# Designing an antibody Fv against Protein D2-like

The target is Protein D2-like from Diaphorina citri: MPDMYYTSMMIAPDIPTFENSSMRYYLHSLTINILGKDKDKTGEDLVEYMGPAPHAGTGDHRYIWLVFKQPAFLKDVKEPRIKKDSTKGRAQYKWWLFMRHHNLSKPEAATFFYSVHDDHAKAHHEKILKLENDAIFS

The starting Fv, numbered sequentially along each chain: VH: QVQLKQSGPGLVQPSQSLSITCTVSGFSLSSSEVHWVRQSPGKGLEWLGVIGSGGGTDYNTPFTSRLSINKDNSKSQVFFKMNSLQSNDTAIYYCARTNILNLDALDYWGQGTLVTVSA VL: DILLTQSPVILSVSPGERVSFSCRASQSDDAIRHWYQQRTNGSPRLLIKYDWDQNDGIPSRFSGSGSGTDFTLSINSVESEDIADYYCQQSIFNPLTFGAGTKLELK

A model of the two together, with the target as the first chain:
Amino acid sequence: MPDMYYTSMMIAPDIPTFENSSMRYYLHSLTINILGKDKDKTGEDLVEYMGPAPHAGTGDHRYIWLVFKQPAFLKDVKEPRIKKDSTKGRAQYKWWLFMRHHNLSKPEAATFFYSVHDDHAKAHHEKILKLENDAIFS
Amino acid sequence: QVQLKQSGPGLVQPSQSLSITCTVSGFSLSSSEVHWVRQSPGKGLEWLGVIGSGGGTDYNTPFTSRLSINKDNSKSQVFFKMNSLQSNDTAIYYCARTNILNLDALDYWGQGTLVTVSA
Amino acid sequence: DILLTQSPVILSVSPGERVSFSCRASQSDDAIRHWYQQRTNGSPRLLIKYDWDQNDGIPSRFSGSGSGTDFTLSINSVESEDIADYYCQQSIFNPLTFGAGTKLELK
């Protein structure tokens, strides 16, 4: 029985701030072809994870994790690859166009967290990643 | 289960202020955004502003000088205040929410508050 | 601001007919569209989100489609309870903007 493939995406709408969201949506992570049955991390990072780093005094920032079920393995994906230390192409990311292009439906799983403090945000983020993995394998 | 209930209709004199309270139930204001939209025959549906889950606000440009949105998470209440009303502010005013799964979709709306500004 | 142009202003159809509502956006790389129904004396009701996805509790006869600048709401078999005004909305770029609406009425 073939396994299901998944796309995982993290986006932030409140960039640089909620009141001035001129960089909405900021793409923090995009991984495709994640095998839902495999316990080990799988898939191809199109956009390598860039953690939250909100500037002091800019308030709360939402970070939204989305997991989509793919209709099939995605081959010859044309989206540009982005390394973890690069910001090029992350701002004003049009995630709905990615969904349309790859026939992704509504998310199978979704959650969000806030980041205003490094230690708290990191711990909360790790908890959310565990929940996302459980939803994929359930 | 999810409900937004607005305070009742108002007759407002020109240059006076409008205050509407939106009381929510079935969800938390700490994890949702509440938007304000008004509807009039002349302008149809017009977005006024939003208060985010963290308390930040964003207002449509024509209203920035006279609109204030606040909330009290513990009372499940959002407070809309608009100053210096004129006759063209006559409209039905709505509060409406979004959540994470509907990303900017207004999935639940209040019943509306008819506001009439006398001529 | 994203301008949304809805057409026609009024749709008159018989029960059981298929009907389509048009929404055209001013920009081709455009924001997400949502569709709302508003019955007389009622509040707007979310029907379709993300161009195509039905909101919970919405009858299957409602569907959304489109891309680029042209978006469509369809009812595959109109019922009398569908008499209402229908609005499209874009949501990515503040200010959020709505079309002027299309009134659905029965012949």

All structures and binding outcomes here are computed predictions, not measurements.

## Heavy and light loops together

The first candidate combines heavy Ser30 to Thr, heavy Ile100 to Met, light Ile32 to Tyr and light Asn94 to Leu. The thing to know about this set is that it greatly weakens the predicted interaction. Originally, heavy Ile100 rests on target Ile64 and Phe112, light Ile32 on target Trp95 and Trp96, and the heavy Ser30 backbone hydrogen-bonds to target Tyr114. The candidate cannot be placed reliably, so no single change can be blamed. The starting design remains the current lead.

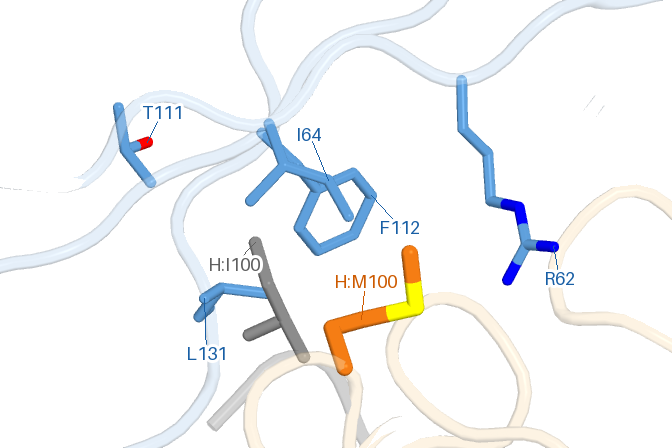
Heavy Ile100 to Met, with the old side chain gray, the new one orange, and target residues including Arg62, Ile64 and Phe112 blue. Each close-up shows one of several predicted models, with close polar atoms joined by dashes; the text goes by what most predictions agree on, which may be fewer bonds.

The next candidate carries heavy Gly52 to Arg, heavy Leu103 to Pro, light Asp29 to Gln and light Ala31 to Gly. For predicted binding, the combination is detrimental, and it is dropped. Heavy Leu103 lies against target Trp95, while the other three original residues only graze the target. Proline may distort CDR-H3, but the modelled complex is too uncertain to establish a cause.

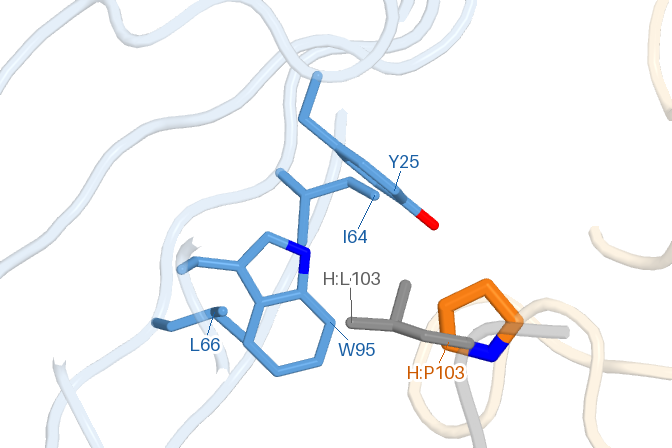
Heavy Leu103 to Pro, overlaid on the earlier pose, with target Tyr25, Ile64, Leu66 and Trp95.

## CDR-L1 and the target's tryptophan pair

Light Ile32 to Val against the current lead is a tie in predicted binding. Isoleucine contacts both target Trp95 and Trp96, whereas valine, one carbon smaller, reaches only Trp96. The lost contact appears to contribute little, and the lead is unchanged.

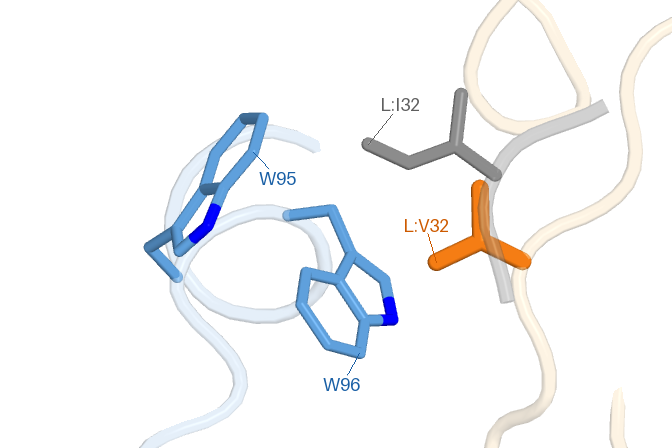
Light Ile32 to Val beside target Trp95 and Trp96.

The point about light Asp30 to Glu is that it leaves the predicted interaction about the same. A backbone hydrogen bond to target Trp96 gives way to packing against target Lys94 and Leu97 and a salt bridge with that lysine. The light Gly66 backbone also gains a hydrogen bond to target Arg100. Exposed salt bridges often yield little because water competes for both charges, which may apply here. Aspartate stays.

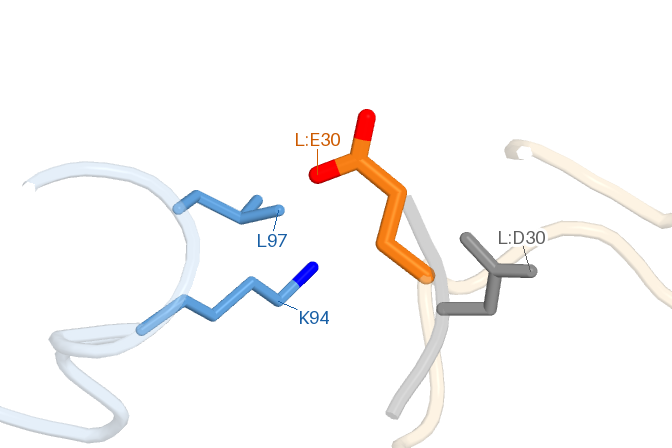
Light Asp30 to Glu with target Lys94 and Leu97.

## Contacts of CDR-H2, CDR-H3 and CDR-L1

For predicted binding, heavy Asp58 to Ala is beneficial. The aspartate only skims target Phe18 and Glu19, while alanine settles against Glu19. Removing a negative charge beside a glutamate plausibly lets the surfaces approach. This candidate becomes the current lead.

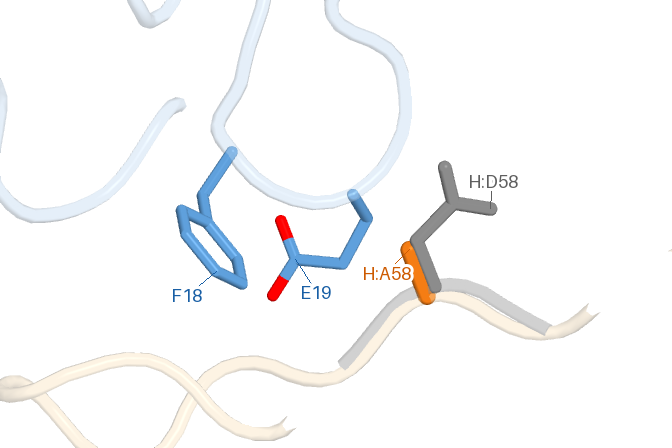
Heavy Asp58 to Ala beside target Phe18 and Glu19.

Heavy Leu101 to Val draws level with the current lead in computed binding. Valine keeps the contact with target Ala110 and adds target Leu66, while heavy Leu103 picks up target Tyr25. This hydrophobic patch seems to accept either branched side chain, and the change is not adopted.

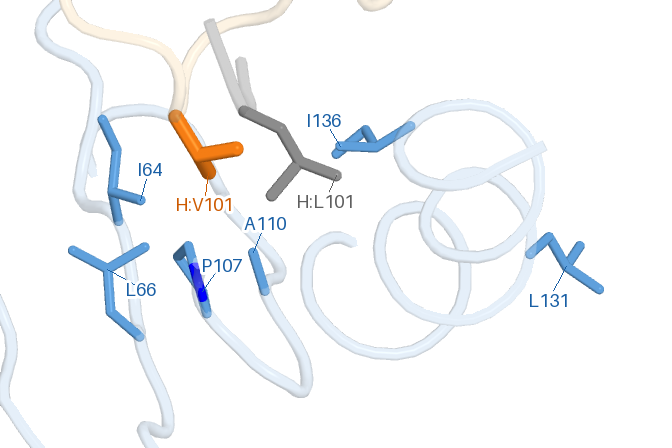
Heavy Leu101 to Val among target residues including Leu66, Pro107 and Ala110.

What matters about light Ala31 to Val is that it has little effect on the modelled interaction. In the current lead, the alanine backbone hydrogen-bonds to target Arg100; valine lacks that bond and merely brushes target Trp96. Neither the bond nor the added bulk appears decisive, and alanine is retained.

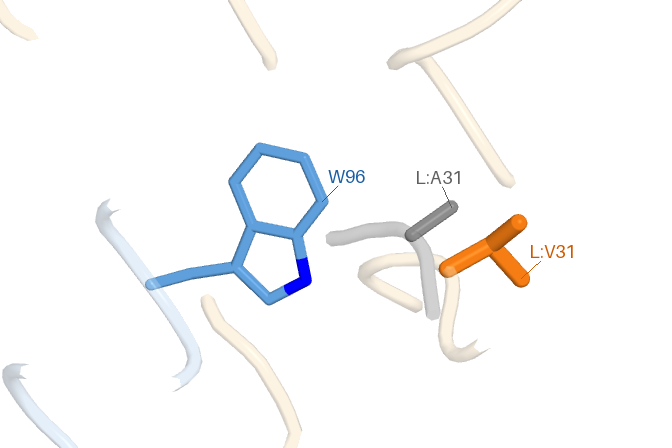
Light Ala31 to Val near target Trp96.

## CDR-H2 and the charged patch

The next candidate joins heavy Ser53 to Asp, heavy Gly56 to Arg, heavy Leu101 to Val and light Ile32 to Tyr. For predicted binding, this set is beneficial, and all four changes enter the current lead.

Heavy Asp53 preserves the serine's hydrogen bond to target Tyr114, adding a salt bridge with target Arg62 and packing against target Phe112. Where glycine hardly reached the target, heavy Arg56 forms a salt bridge with target Asp14, lies against target Phe18 and hydrogen-bonds to the target Asp60 backbone, although it approaches the like charge of target Arg62. Heavy Val101 meets target Leu66 and Pro107 in place of Ala110, and light Tyr32 keeps target Trp96 but not Trp95.

The pose also shifts. Heavy Leu103 moves from target Trp95 to Pro13, light Tyr50 gains target Trp96, light Phe93 gains target Ser22, and heavy Glu33 and Val50 leave target Phe18. Complementary charges are a reasonable explanation for the gain, but the credit belongs to the set.

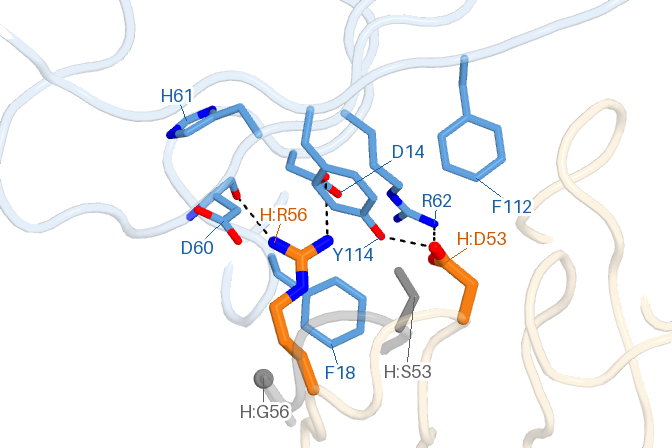
Heavy Gly56 to Arg and Ser53 to Asp, with target residues including Asp14, Phe18, Asp60, Arg62 and Tyr114.

When heavy Gly54 to Arg is set against the current lead, the predicted advantage goes to the lead. Glycine scarcely meets target Tyr114; arginine packs against it and forms a salt bridge with target Asp60. However, heavy Asp53 loses target Phe112 and heavy Ala58 loses target Glu19. The large side chain may cost its neighbours more than it contributes.

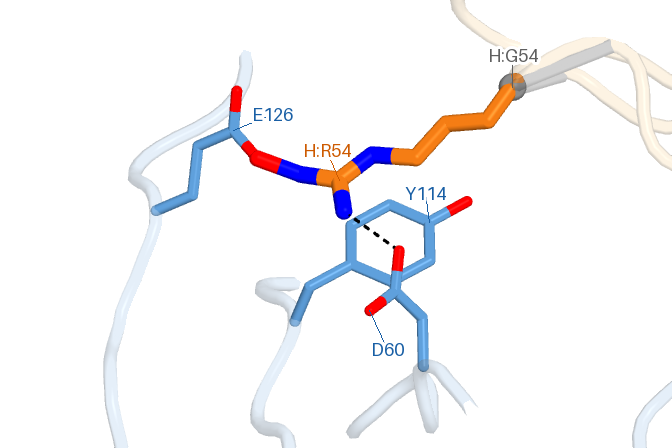
Heavy Gly54 to Arg with target Asp60, Tyr114 and Glu126, the old binder overlaid on the new pose.

## The hydrophobic surface

The thing to note about heavy Val101 to Ala is that it weakens the predicted interaction. Valine sits against target Leu66 and Pro107, which alanine can hardly reach. Since leucine and valine performed alike earlier, the position probably needs more hydrophobic bulk than a methyl group supplies. Valine stays.

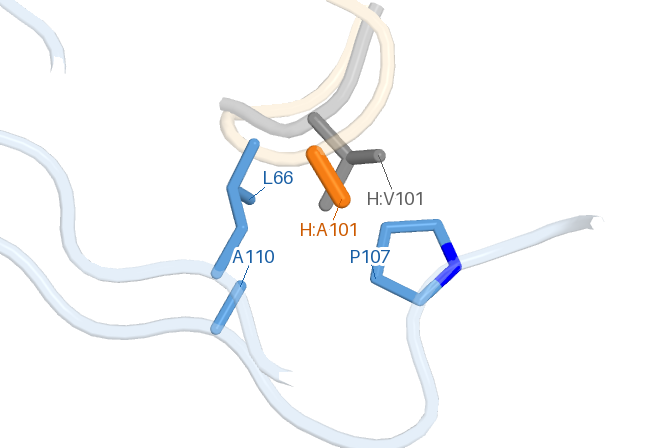
Heavy Val101 to Ala with target Leu66, Pro107 and Ala110.

For computed binding, light Tyr50 to Val is detrimental. The tyrosine leans on target Trp95 and Trp96, whereas valine finds no lasting contact. The Fv shifts, and despite new contacts such as heavy Val50 with target Phe18, heavy Asp53 loses its salt bridge to target Arg62. The ring, which is kept, may help orient the whole binder.

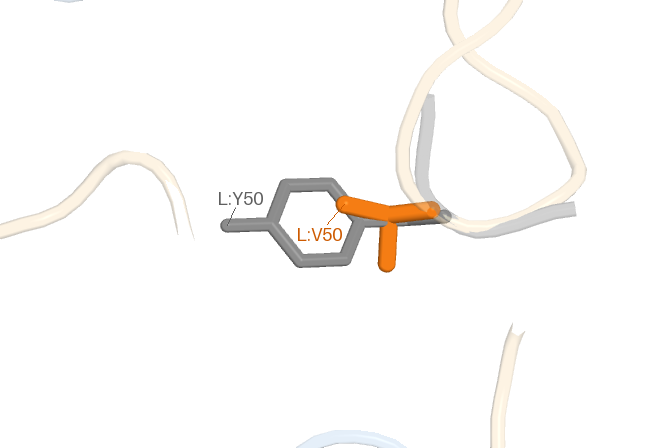
Light Tyr50 to Val, the old binder overlaid on the new pose, with no target residue near enough to draw.

## CDR-L3 and target Glu19

Light Asn94 to Asp against the current lead gives a large predicted advantage to the lead. Asparagine hydrogen-bonds to the backbone of target Glu19, while aspartate only grazes that residue. Heavy Ala58 loses the same glutamate, although heavy Val101 gains target Phe137. Aspartate lacks the amide's hydrogen-bond donor and brings a negative charge near an acidic side chain, and both probably count against it.

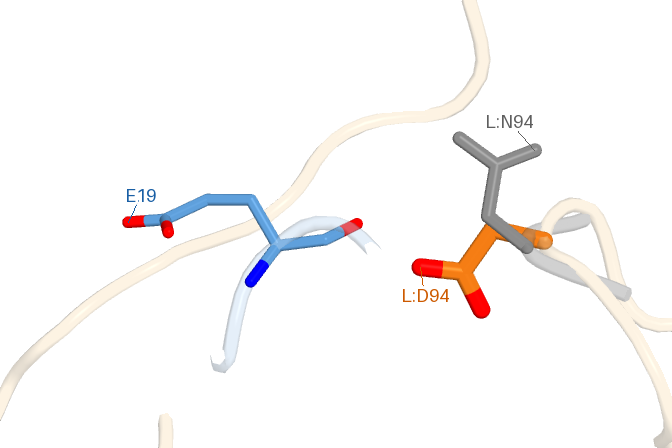
Light Asn94 to Asp beside target Glu19, the old binder overlaid on the new pose.

## The target's strands and neighbouring loops

Another candidate combines heavy Gly52 to Tyr, heavy Thr57 to Pro, heavy Ile100 to Glu and light Tyr50 to Phe. The main finding is that it greatly weakens the predicted interaction, so it is discarded. Heavy Glu100 keeps target Phe112 but trades target Ile64 for Ala110 and Thr111. Heavy Tyr52 gains packing against target Phe18 and Arg62, heavy Pro57 makes no stable contact, and light Phe50 holds target Trp95 but not Trp96. As the pose moves, heavy Asp53 loses its salt bridge and heavy Arg56 its hydrogen bond. A charge on a hydrophobic surface and a reshaped CDR-H2 are both possible causes.

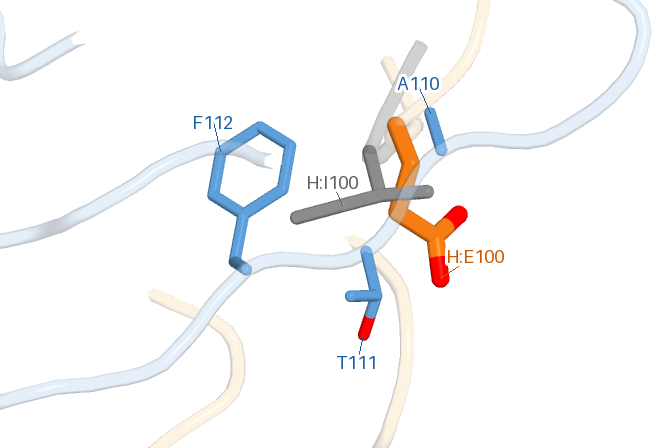
Heavy Ile100 to Glu with target Ala110, Thr111 and Phe112, the old binder overlaid on the new pose.

For predicted binding, heavy Arg56 to Met is detrimental. Methionine still covers target Phe18 but cannot reproduce the salt bridge to target Asp14 or the hydrogen bond to target Asp60. The pose shifts, and new links from heavy Ser30 and Asp53 to target Lys127 do not appear to compensate. This single change suggests that the arginine's charged tip matters, and arginine stays.

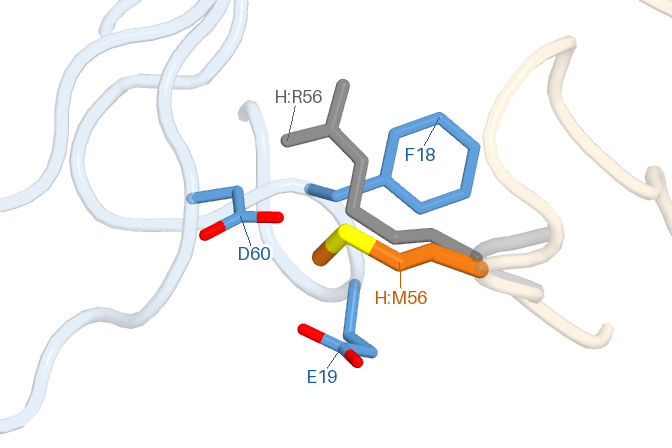
Heavy Arg56 to Met with target Phe18, Glu19 and Asp60, the old binder overlaid on the new pose.

## The edge of CDR-L1

Light Ala31 to Gly against the current lead gives the predicted advantage to the candidate, which becomes the lead. Alanine only brushes target Lys94, and glycine is similarly marginal at target Lys94 and Trp96, so these contacts do not explain the gain. Extra backbone freedom may help the loop settle. The same change appeared in the second candidate, a reminder that a group's outcome does not describe each member.

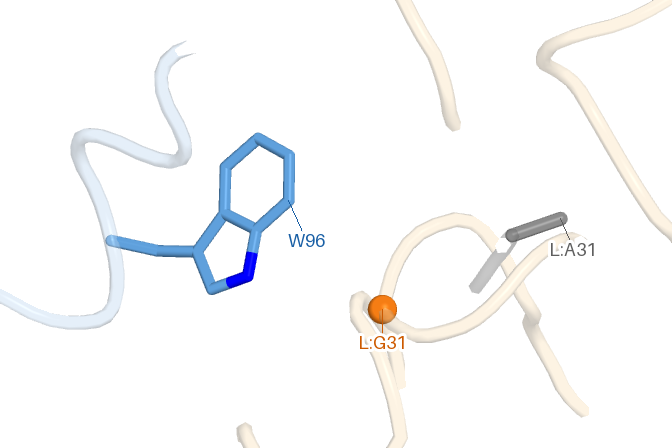
Light Ala31 to Gly near target Trp96, the old binder overlaid on the new pose.

## The whole interface

The best design carries heavy Ser53 to Asp, Gly56 to Arg, Asp58 to Ala and Leu101 to Val, with light Ala31 to Gly and Ile32 to Tyr. Its predicted binding is far better than the starting design's, and its interface is modelled with confidence.

Its sequence is: VH: QVQLKQSGPGLVQPSQSLSITCTVSGFSLSSSEVHWVRQSPGKGLEWLGVIGDGGRTAYNTPFTSRLSINKDNSKSQVFFKMNSLQSNDTAIYYCARTNIVNLDALDYWGQGTLVTVSA VL: DILLTQSPVILSVSPGERVSFSCRASQSDDGYRHWYQQRTNGSPRLLIKYDWDQNDGIPSRFSGSGSGTDFTLSINSVESEDIADYYCQQSIFNPLTFGAGTKLELK

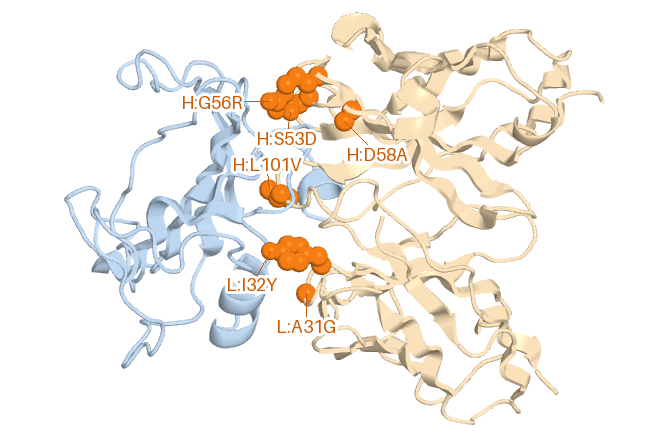
The final complex, with the target pale blue, the binder pale orange and side chains that differ from the start as orange spheres.

The predictions favor hydrophobic side chains in CDR-H3: heavy Ile100 against target Ile64 and Phe112, and a branched residue such as heavy Val101 against target Leu66, Pro107, Ile136 and Phe137. At the target's tryptophan pair they favor the ring of light Tyr50, accompanied by light Tyr32 and a flexible light Gly31.

Around this surface, the favored design matches charges. Heavy Glu33 and Asp53 pair with target Arg62, heavy Arg56 with target Asp14, heavy Asp104 with target Arg24, and light Asp56 with target Lys106. Beside target Glu19, the predictions prefer neutral residues, namely the small heavy Ala58 and the hydrogen-bonding light Asn94.

They disfavor acidic residues at those two positions, alanine at heavy 101, valine at light 50, methionine at heavy 56 and arginine at heavy 54, where even a new salt bridge comes with weaker predicted binding.